Researcher: Which surface of this glutaredoxin from Salipaludibacillus does our nanobody cover? Here are the starting sequences.

Target: MESKLIVYTSNGCPYCKQVGEFLEDNHAEFEERNISENKDFFREWKAANAMGTPLTCFGEMQVLGCNEKKLREMIKVSKKKQA

Nanobody: QVKLEESGGGLVQAGRSLRLSCAASEHLSDFMSMGWFRQAPGKERESVAVIYTEFGETSYADSVKGRFTISRDNAKKTLYLQMNSLKPEDTAVYYCAAHGAYGPGGPSWGQGTQVTVSS

Folding the sequences together gives this model.
């Protein structure tokens, strides 16, 4: 079973674009879930005890904001499970 | 930097009510979420109530459901916590928290206001 990288985003979120670009630059596939435009995605985000965006998730791993060190660690884990 | 200032704490008898206020330096719509947290002596800080800007959603700790109500007044830039039927176990320092829609990291915190409930 393969887990997927998910980025929870919101309208007007400048760091959301920055995280998406970082993931693309590191050749990581991800799904964007905009919580401002989809109540189901909002409820997923709320259930993760999140208070802000962007929130990047892989399995139980979570990274809030544009923390490049933690994002690289998550990408490394995600590629091992996808291989 | 967001500034949050709590007020309304004090000493009250069990069964009575208090209303806490949290004045914010920014428009409340700029936050994705705001909340009240509390910390009793010797315990970890715990979530009490959270209000979300999106969809008007709220959440409450089980221990306060039906007794506490979170609300806000956007015109006054103020978050409220109405605390009814207070119990001695509600004694704690209460903190206001807010998280911006765009920023990395955790919520901004106020300085706290003491609530003491006597039997």
């Amino acid at each position: 079973m393969e887990s997927k990288l998910i980025v929870y985003t919101s309208n007007g979120c400048p760091y959301c674009k920055q995280v998406g670009e970082f993931l693309e630059d590191n050749h990581a596939e991800f799904e964007e879930r905009n919580i401002s435009e989809n109540k189901d995605f909002f409820r997923e985000w709320k259930a993760a005890n999140a208070m802000g965006t962007p929130l990047t998730c892989f399995g139980e791993m979570q990274v809030l904001g544009c923390n490049e060190k933690k994002l690289r660690e998550m990408i490394k884990v995600s590629k091992k499970k996808q291989a | 930097q967001v500034k949050l200032e709590e007020s309304g704490g004090g000493l009250v008898q069990a069964g009575r009510s208090l209303r806490l206020s949290c004045a914010a330096s920014e428009h409340l719509s700029d936050f994705m979420s705001m909340g009240w947290f509390r910390q009793a002596p010797g315990k970890e800080r715990e979530s009490v109530a959270v209000i979300y800007t999106e969809f008007g959603e709220t959440s409450y700790a089980d221990s306060v459901k039906g007794r506490f109500t979170i609300s806000r007044d956007n015109a006054k830039k103020t978050l409220y916590l109405q605390m009814n039927s207070l119990k001695p176990e509600d004694t704690a320092v209460y903190y206001c928290a807010a998280h911006g829609a765009y920023g990395p990291g955790g919520p901004s915190w106020g300085q706290g206001t003491q609530v003491t409930v006597s039997s």

Modeller: The binder's CDR2 loop lies along a target helix carrying Lys39, Phe42, Arg43, Trp45 and Lys46. CDR1 and CDR3 meet the target loop from Met51 to Thr53, and CDR3 also reaches target Cys13, Pro14 and Tyr15. Numbering is sequential along each chain, with no antibody scheme. Every structure and effect here is computed, and none is measured. Each variant is compared with the parent sequence, the best design up to that point.

Researcher: Is complex formation favoured or disfavoured by changing methionine 32 to valine, tyrosine 52 to isoleucine and proline 104 to leucine?

Modeller: Disfavoured, in the prediction. In the parent, Met32 of CDR1 nestles against target Ser10, Ile35, Trp45, Gly52 and Thr53. Tyr52 of CDR2 meets target Phe42, Trp45 and Lys46, and Pro104 of CDR3 meets target Tyr15. The variant cannot be placed reliably. Shorter branched side chains may underfill the first two sites.

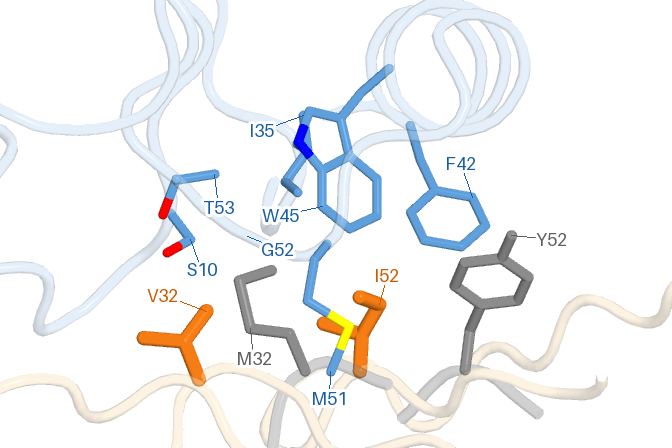
Methionine 32 to valine and tyrosine 52 to isoleucine near target Ile35, Phe42 and Trp45, with old side chains gray, new ones orange and target residues blue. Each close-up shows one of several predicted models, with close polar atoms joined by dashes; some don't hold up in repeat predictions, and the text doesn't count them.

Researcher: Do glutamate 54 to leucine, histidine 99 to phenylalanine, glycine 103 to arginine and proline 107 to leucine improve complementarity?

Modeller: Yes, predicted binding improves greatly, and this becomes the parent sequence. In CDR2, Leu54 gives up a hydrogen bond to target Ser36 but adds target Ile35 to its contacts. In CDR3, Phe99 keeps target Met51 and Gly52 and reaches Leu64, Leu107 settles against that same methionine and leucine, and Arg103 only grazes target Tyr15. Burying more nonpolar surface probably helps, though no change is isolated.

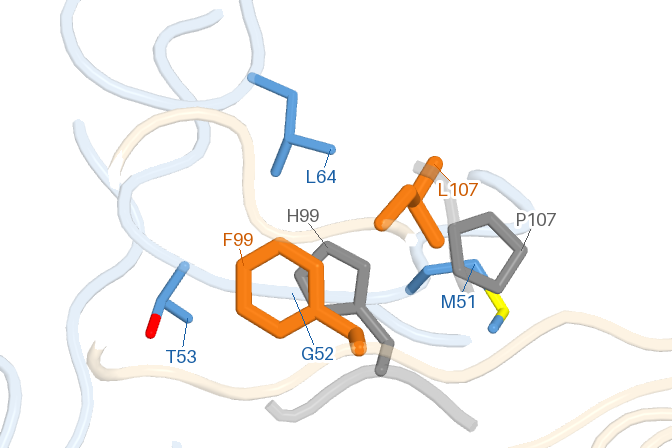
Histidine 99 to phenylalanine and proline 107 to leucine beside target Met51, Gly52 and Leu64.

Researcher: Should a variant with glutamate 57 to tyrosine, threonine 58 to glutamine and arginine 103 to tyrosine bind worse than the parent?

Modeller: Yes, far worse by prediction, with no trustworthy docked arrangement. In the parent's CDR2, Glu57 forms a salt bridge with target Lys46, and the Thr58 backbone hydrogen-bonds to the same lysine. Removing an acid that faces a basic helix is a plausible cause.

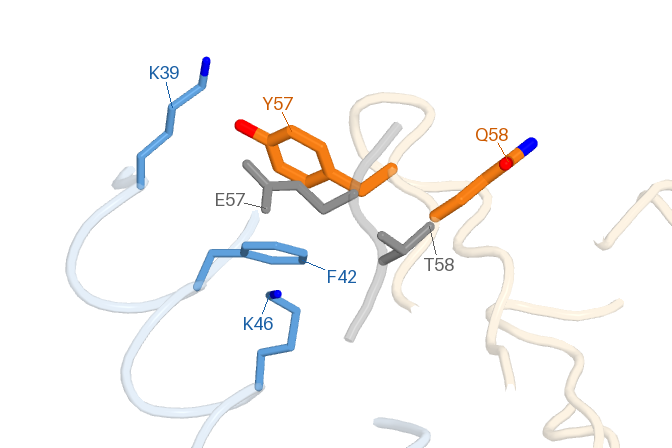
Glutamate 57 to tyrosine and threonine 58 to glutamine near target Lys39, Phe42 and Lys46.

Researcher: Do leucine 54 to aspartate, phenylalanine 99 to tyrosine and proline 104 to isoleucine compromise binding?

Modeller: Yes, they are expected to. Tyr99 keeps the ring's contacts and adds a hydrogen bond to the target Thr53 backbone. But Asp54 lets go of target Ile35, Ser36 and Phe42, and Ile104 of target Tyr15. Those losses seem to outweigh the new bond.

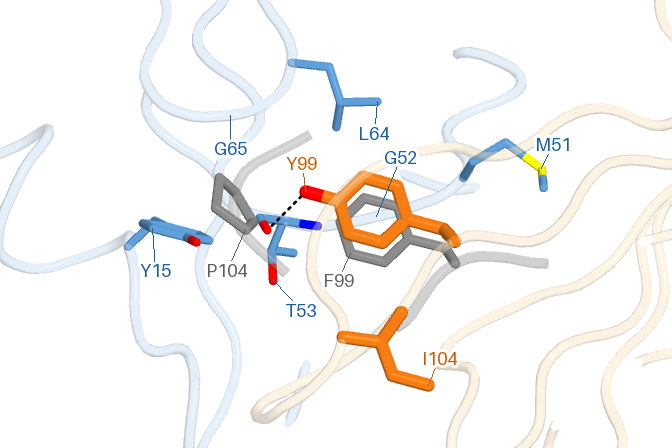
Phenylalanine 99 to tyrosine and proline 104 to isoleucine with target Tyr15, Met51, Thr53 and Leu64.

Researcher: Is complex formation favoured or disfavoured by alanine 101 to isoleucine alone?

Modeller: Favoured, the models say, so it joins the parent sequence. This CDR3 alanine only brushes target Pro14 and Tyr15. Isoleucine extends that light touch along target Ser10 to Tyr15 and across to Thr53. The larger side chain may fill a shallow gap, although none of these contacts is firm.

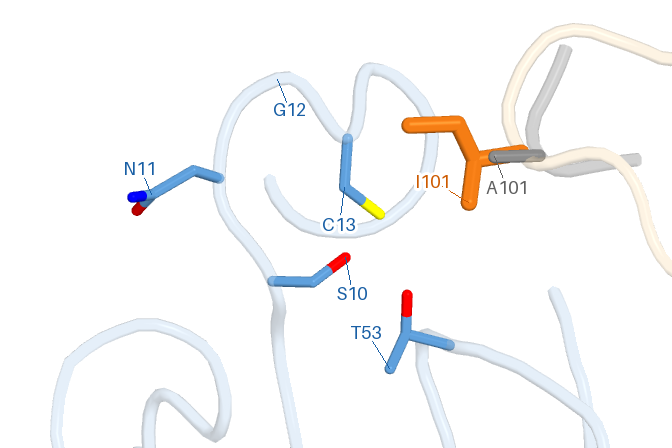
Alanine 101 to isoleucine beside target Ser10, Gly12, Cys13 and Thr53.

Researcher: Does phenylalanine 55 to methionine improve the fit?

Modeller: No, predicted binding worsens. The CDR2 ring rests against target Lys39 and Phe42, whereas methionine holds only Phe42. Binder Met32 and Leu54 also lose target Ile35, and Leu54 loses target Phe42. The rigid ring may brace its neighbours in a way a flexible chain cannot.

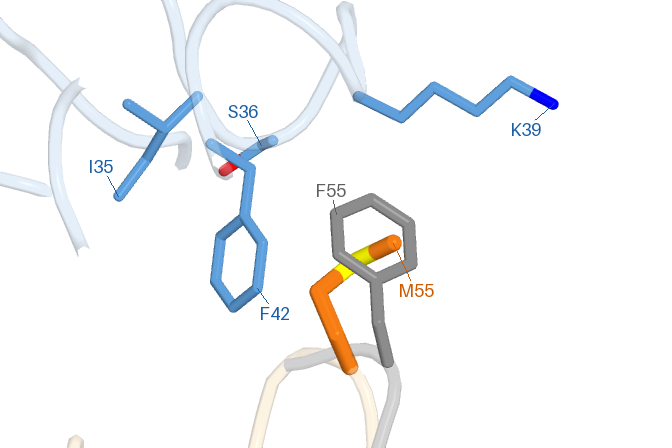
Phenylalanine 55 to methionine near target Ile35, Lys39 and Phe42.

Researcher: Should we expect worse binding from serine 33 to asparagine, valine 50 to isoleucine, isoleucine 101 to leucine and leucine 107 to isoleucine?

Modeller: Yes, the prediction is much worse. Asn33 in CDR1 keeps the serine's hydrogen bond to the target Met51 backbone but loses its close packing, while Ile50 in CDR2 still touches that methionine. Leu101 and Ile107 both lose lasting contact, and binder Tyr52 drops a hydrogen bond to the target Ala50 backbone. Shape may matter even between isomers.

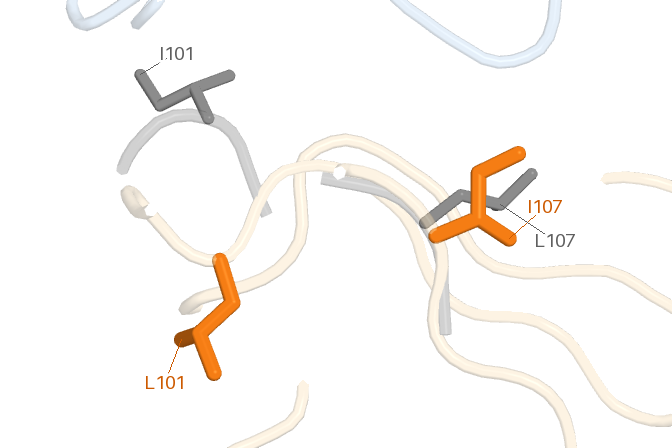
Isoleucine 101 to leucine and leucine 107 to isoleucine, with the old binder laid onto the new pose and no target residue close enough to draw.

Researcher: Is binding compromised by tyrosine 52 to valine, leucine 54 to phenylalanine, threonine 58 to glutamate and phenylalanine 99 to tryptophan?

Modeller: Yes, severely, in the models, and no dependable complex emerges. Valine probably cannot span target Phe42, Trp45 and Lys46 as tyrosine does, and tryptophan may crowd the space between target Met51 and Leu64. The four effects cannot be separated.

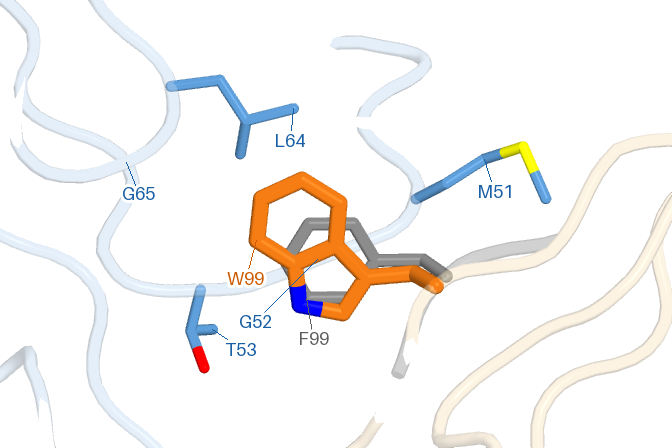
Phenylalanine 99 to tryptophan among target Met51, Gly52, Thr53 and Leu64.

Researcher: Do serine 33 to glycine, tyrosine 52 to phenylalanine, leucine 54 to phenylalanine and phenylalanine 55 to leucine favour or disfavour the complex?

Modeller: They are predicted to disfavour it strongly, leaving its geometry uncertain. They remove the two binder hydroxyls near the backbone of target Ala50 and Met51, and reshape three side chains around target Phe42. Keeping that cluster nonpolar appears insufficient.

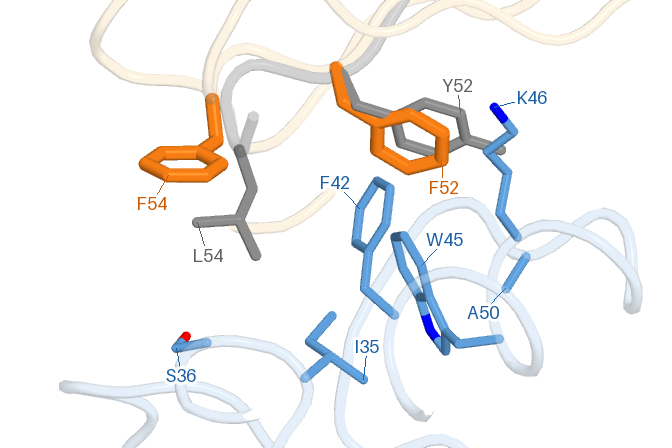
Tyrosine 52 to phenylalanine and leucine 54 to phenylalanine, laid onto the earlier design's pose beside target Ile35, Phe42 and Trp45.

Researcher: Is complementarity improved by glycine 35 to glutamate, leucine 54 to isoleucine, glutamate 57 to glutamine and phenylalanine 99 to leucine?

Modeller: No, computed binding is far worse, without a credible placement. Glutamine cannot make the salt bridges from Glu57 to target Lys39 and Lys46. Replacing Gly35 in CDR1 may also force a charge against target Met51, and position 99 loses its ring.

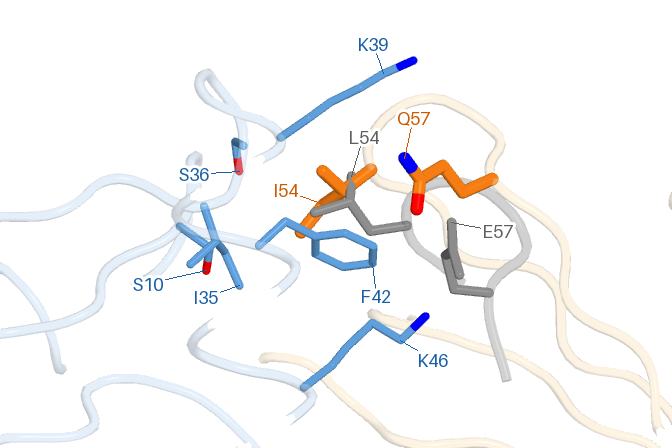
Leucine 54 to isoleucine and glutamate 57 to glutamine near target Ile35, Lys39, Phe42 and Lys46.

Researcher: Would phenylalanine 55 to histidine, phenylalanine 99 to asparagine and proline 104 to arginine bind worse than the parent?

Modeller: Yes, much worse is the expectation, and the models settle on no reliable complex. The two rings cover target Phe42 and the Met51–Leu64 patch, and smaller polar replacements probably suit neither surface.

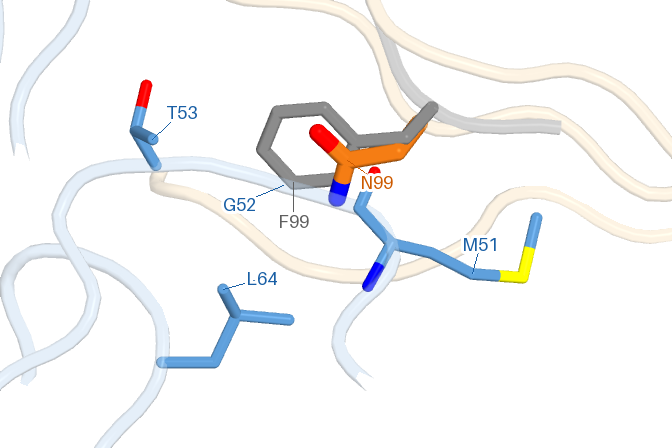
Phenylalanine 99 to asparagine among target Met51, Gly52, Thr53 and Leu64.

Researcher: Do methionine 32 to leucine, glycine 100 to aspartate and tyrosine 102 to arginine compromise binding?

Modeller: No, they are a predicted improvement, and all three enter the parent sequence. Leu32 keeps target Ile35, Trp45, Gly52 and Thr53. In CDR3, position 100 stays off the target, and Arg102 only skims target Pro14, where tyrosine sat firmly. Binder Ile101 now presses against target Gly12 and Cys13, though binder Tyr52 loses its hydrogen bond. The loop may sit better, but the credit cannot be assigned.

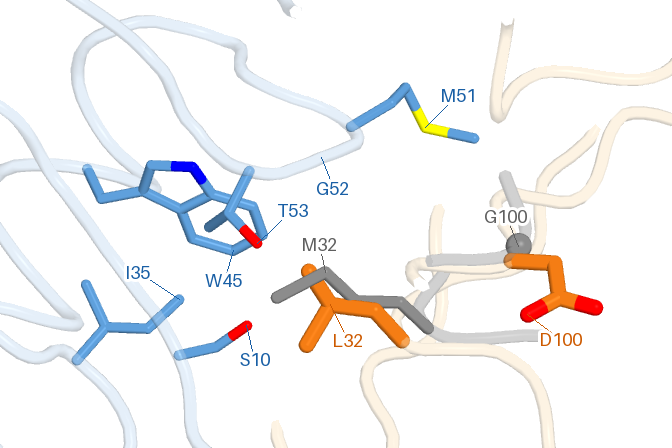
Methionine 32 to leucine and glycine 100 to aspartate, shown with target Ile35, Trp45, Gly52 and Thr53.

Researcher: Is the complex favoured or disfavoured by methionine 34 to valine, arginine 102 to serine and proline 104 to lysine?

Modeller: Disfavoured, as modelled. Position 34 in CDR1 grazes target Met51 either way, and Lys104 still lies against target Tyr15. Ser102 loses the arginine's faint contacts with target Gly12, Pro14 and Tyr15. Such small differences hardly explain the result.

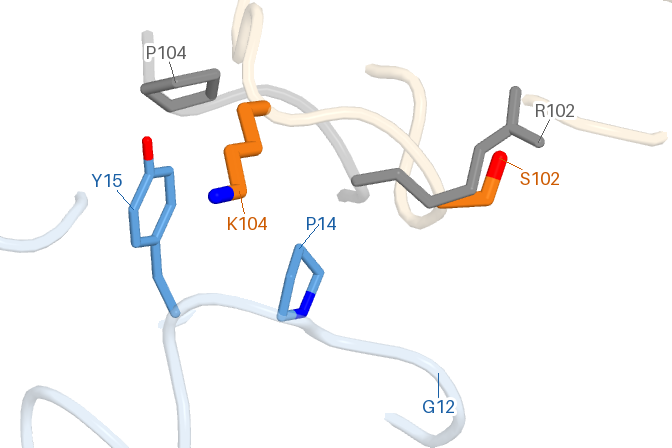
Proline 104 to lysine and arginine 102 to serine near target Gly12, Pro14 and Tyr15.

Researcher: Do serine 33 to phenylalanine, tyrosine 52 to asparagine and leucine 54 to glutamate improve the interface?

Modeller: No, predicted binding falls steeply, and no convincing pose remains. A bulky ring replaces the serine bonded to target Met51, while two side chains covering target Phe42 turn polar. Crowding and lost packing could both contribute.

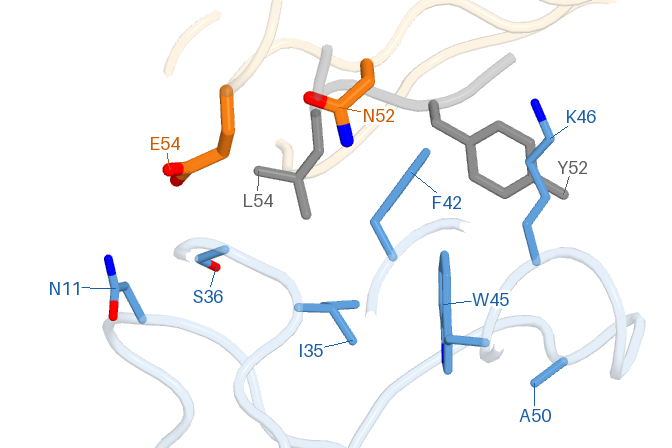
Tyrosine 52 to asparagine and leucine 54 to glutamate near target Ile35, Phe42 and Trp45.

Researcher: Should phenylalanine 31 to leucine, threonine 53 to leucine and glycine 56 to serine make binding worse?

Modeller: No, it is predicted to stay about the same, so the parent stands. These positions, the first in CDR1 and the others in CDR2, have no persistent target contact before or after, which probably explains the tolerance. Binder Leu32 loses target Thr53 at little apparent cost.

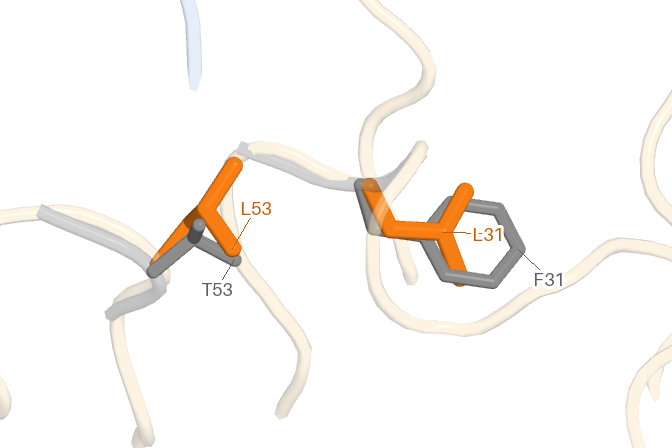
Phenylalanine 31 to leucine and threonine 53 to leucine, with no target residue near enough to draw.

Researcher: Do serine 33 to tryptophan, phenylalanine 55 to methionine, phenylalanine 99 to valine and proline 104 to arginine compromise binding?

Modeller: Yes, heavily by prediction, and the binder finds no secure position. Met55 was already unfavourable alone. Tryptophan may be too large beside target Met51, and valine too short to reach target Leu64.

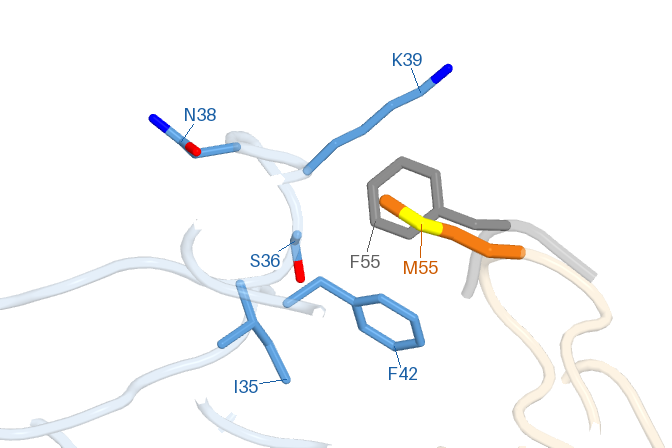
Phenylalanine 55 to methionine near target Asn38, Lys39 and Phe42.

Researcher: Is complex formation favoured or disfavoured by phenylalanine 99 to leucine on its own?

Modeller: Strongly disfavoured, in the prediction. The ring spans target Met51, Gly52, Thr53 and Leu64, while leucine retains only Met51. Binder Ser33 loses both its hydrogen bond and its packing there. New contacts appear, including a backbone hydrogen bond from binder Gly105 to target Met51, which suggests the binder shifts without the ring's support.

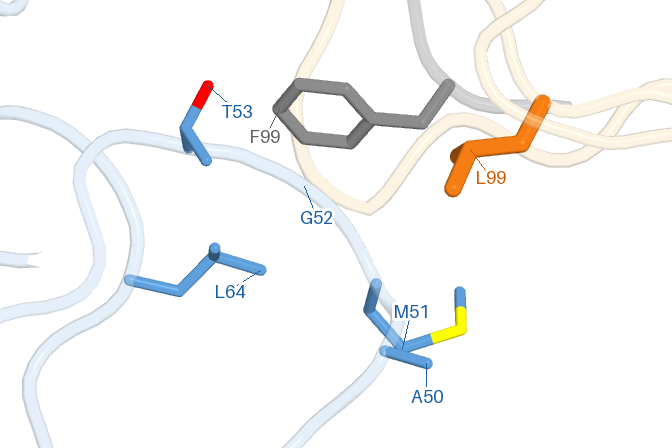
Phenylalanine 99 to leucine among target Met51, Gly52, Thr53 and Leu64.

Researcher: Do leucine 32 to glycine, tyrosine 52 to phenylalanine, leucine 54 to histidine and serine 59 to arginine improve complementarity?

Modeller: No, modelled binding is far worse. Phe52 and His54 preserve the earlier contacts, His54 hydrogen-bonds to target Ser36, and Arg59 in CDR2 bonds to target Asn49. But Gly32 abandons target Ile35, Trp45, Gly52 and Thr53, and binder Ile101 loses target Gly12. The emptied space at 32 is the likeliest cause.

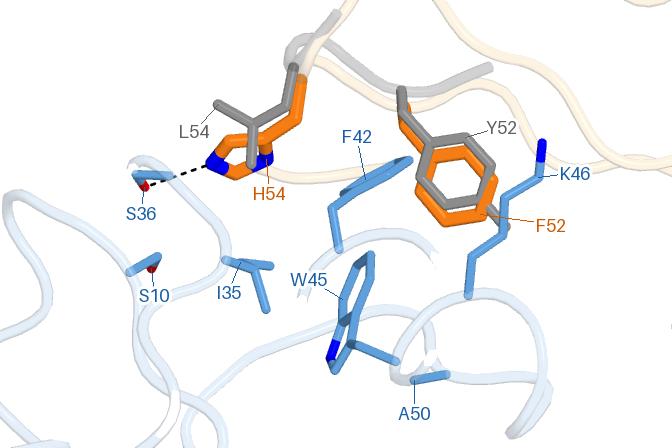
Tyrosine 52 to phenylalanine and leucine 54 to histidine near target Ser36, Phe42, Trp45 and Lys46.

Researcher: Which design is best overall?

Modeller: The parent sequence carrying Leu32, Leu54, Phe99, Asp100, Ile101, Arg102, Arg103 and Leu107. It is predicted to bind far better than the starting design, with moderate confidence in its interface.

Its sequence is: QVKLEESGGGLVQAGRSLRLSCAASEHLSDFLSMGWFRQAPGKERESVAVIYTLFGETSYADSVKGRFTISRDNAKKTLYLQMNSLKPEDTAVYYCAAFDIRRPGGLSWGQGTQVTVSS

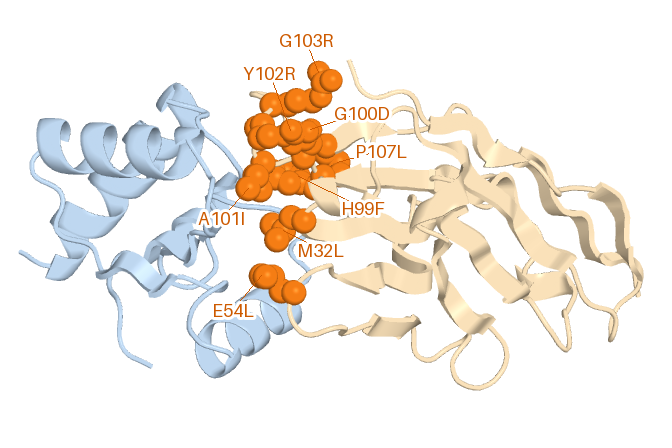
The whole final complex, with the target pale blue, the binder pale orange and side chains that differ from the start as orange spheres.

Researcher: What does this target want from a binder?

Modeller: The predictions favour nonpolar side chains of the right shape. Single changes support phenylalanine at 99 over target Met51 to Thr53 and Leu64, phenylalanine at 55 against target Lys39 and Phe42, and isoleucine at 101 beside target Gly12 and Cys13.

Grouped changes give less certain guidance. They favour leucine at 32 and 54 near target Ile35, an aromatic ring at 52 against target Trp45, and proline at 104 by target Tyr15. Around target Met51, they favour leucine at 107 and a small hydrogen-bonding serine at 33. Glutamate at 57 complements the target's basic helix.

Avoid shrinking the side chains at 32, 52 and 99, adding bulk at 33, neutralising 57 or putting an acid at 54. In these predictions, extra hydrogen bonds do not make up for lost packing.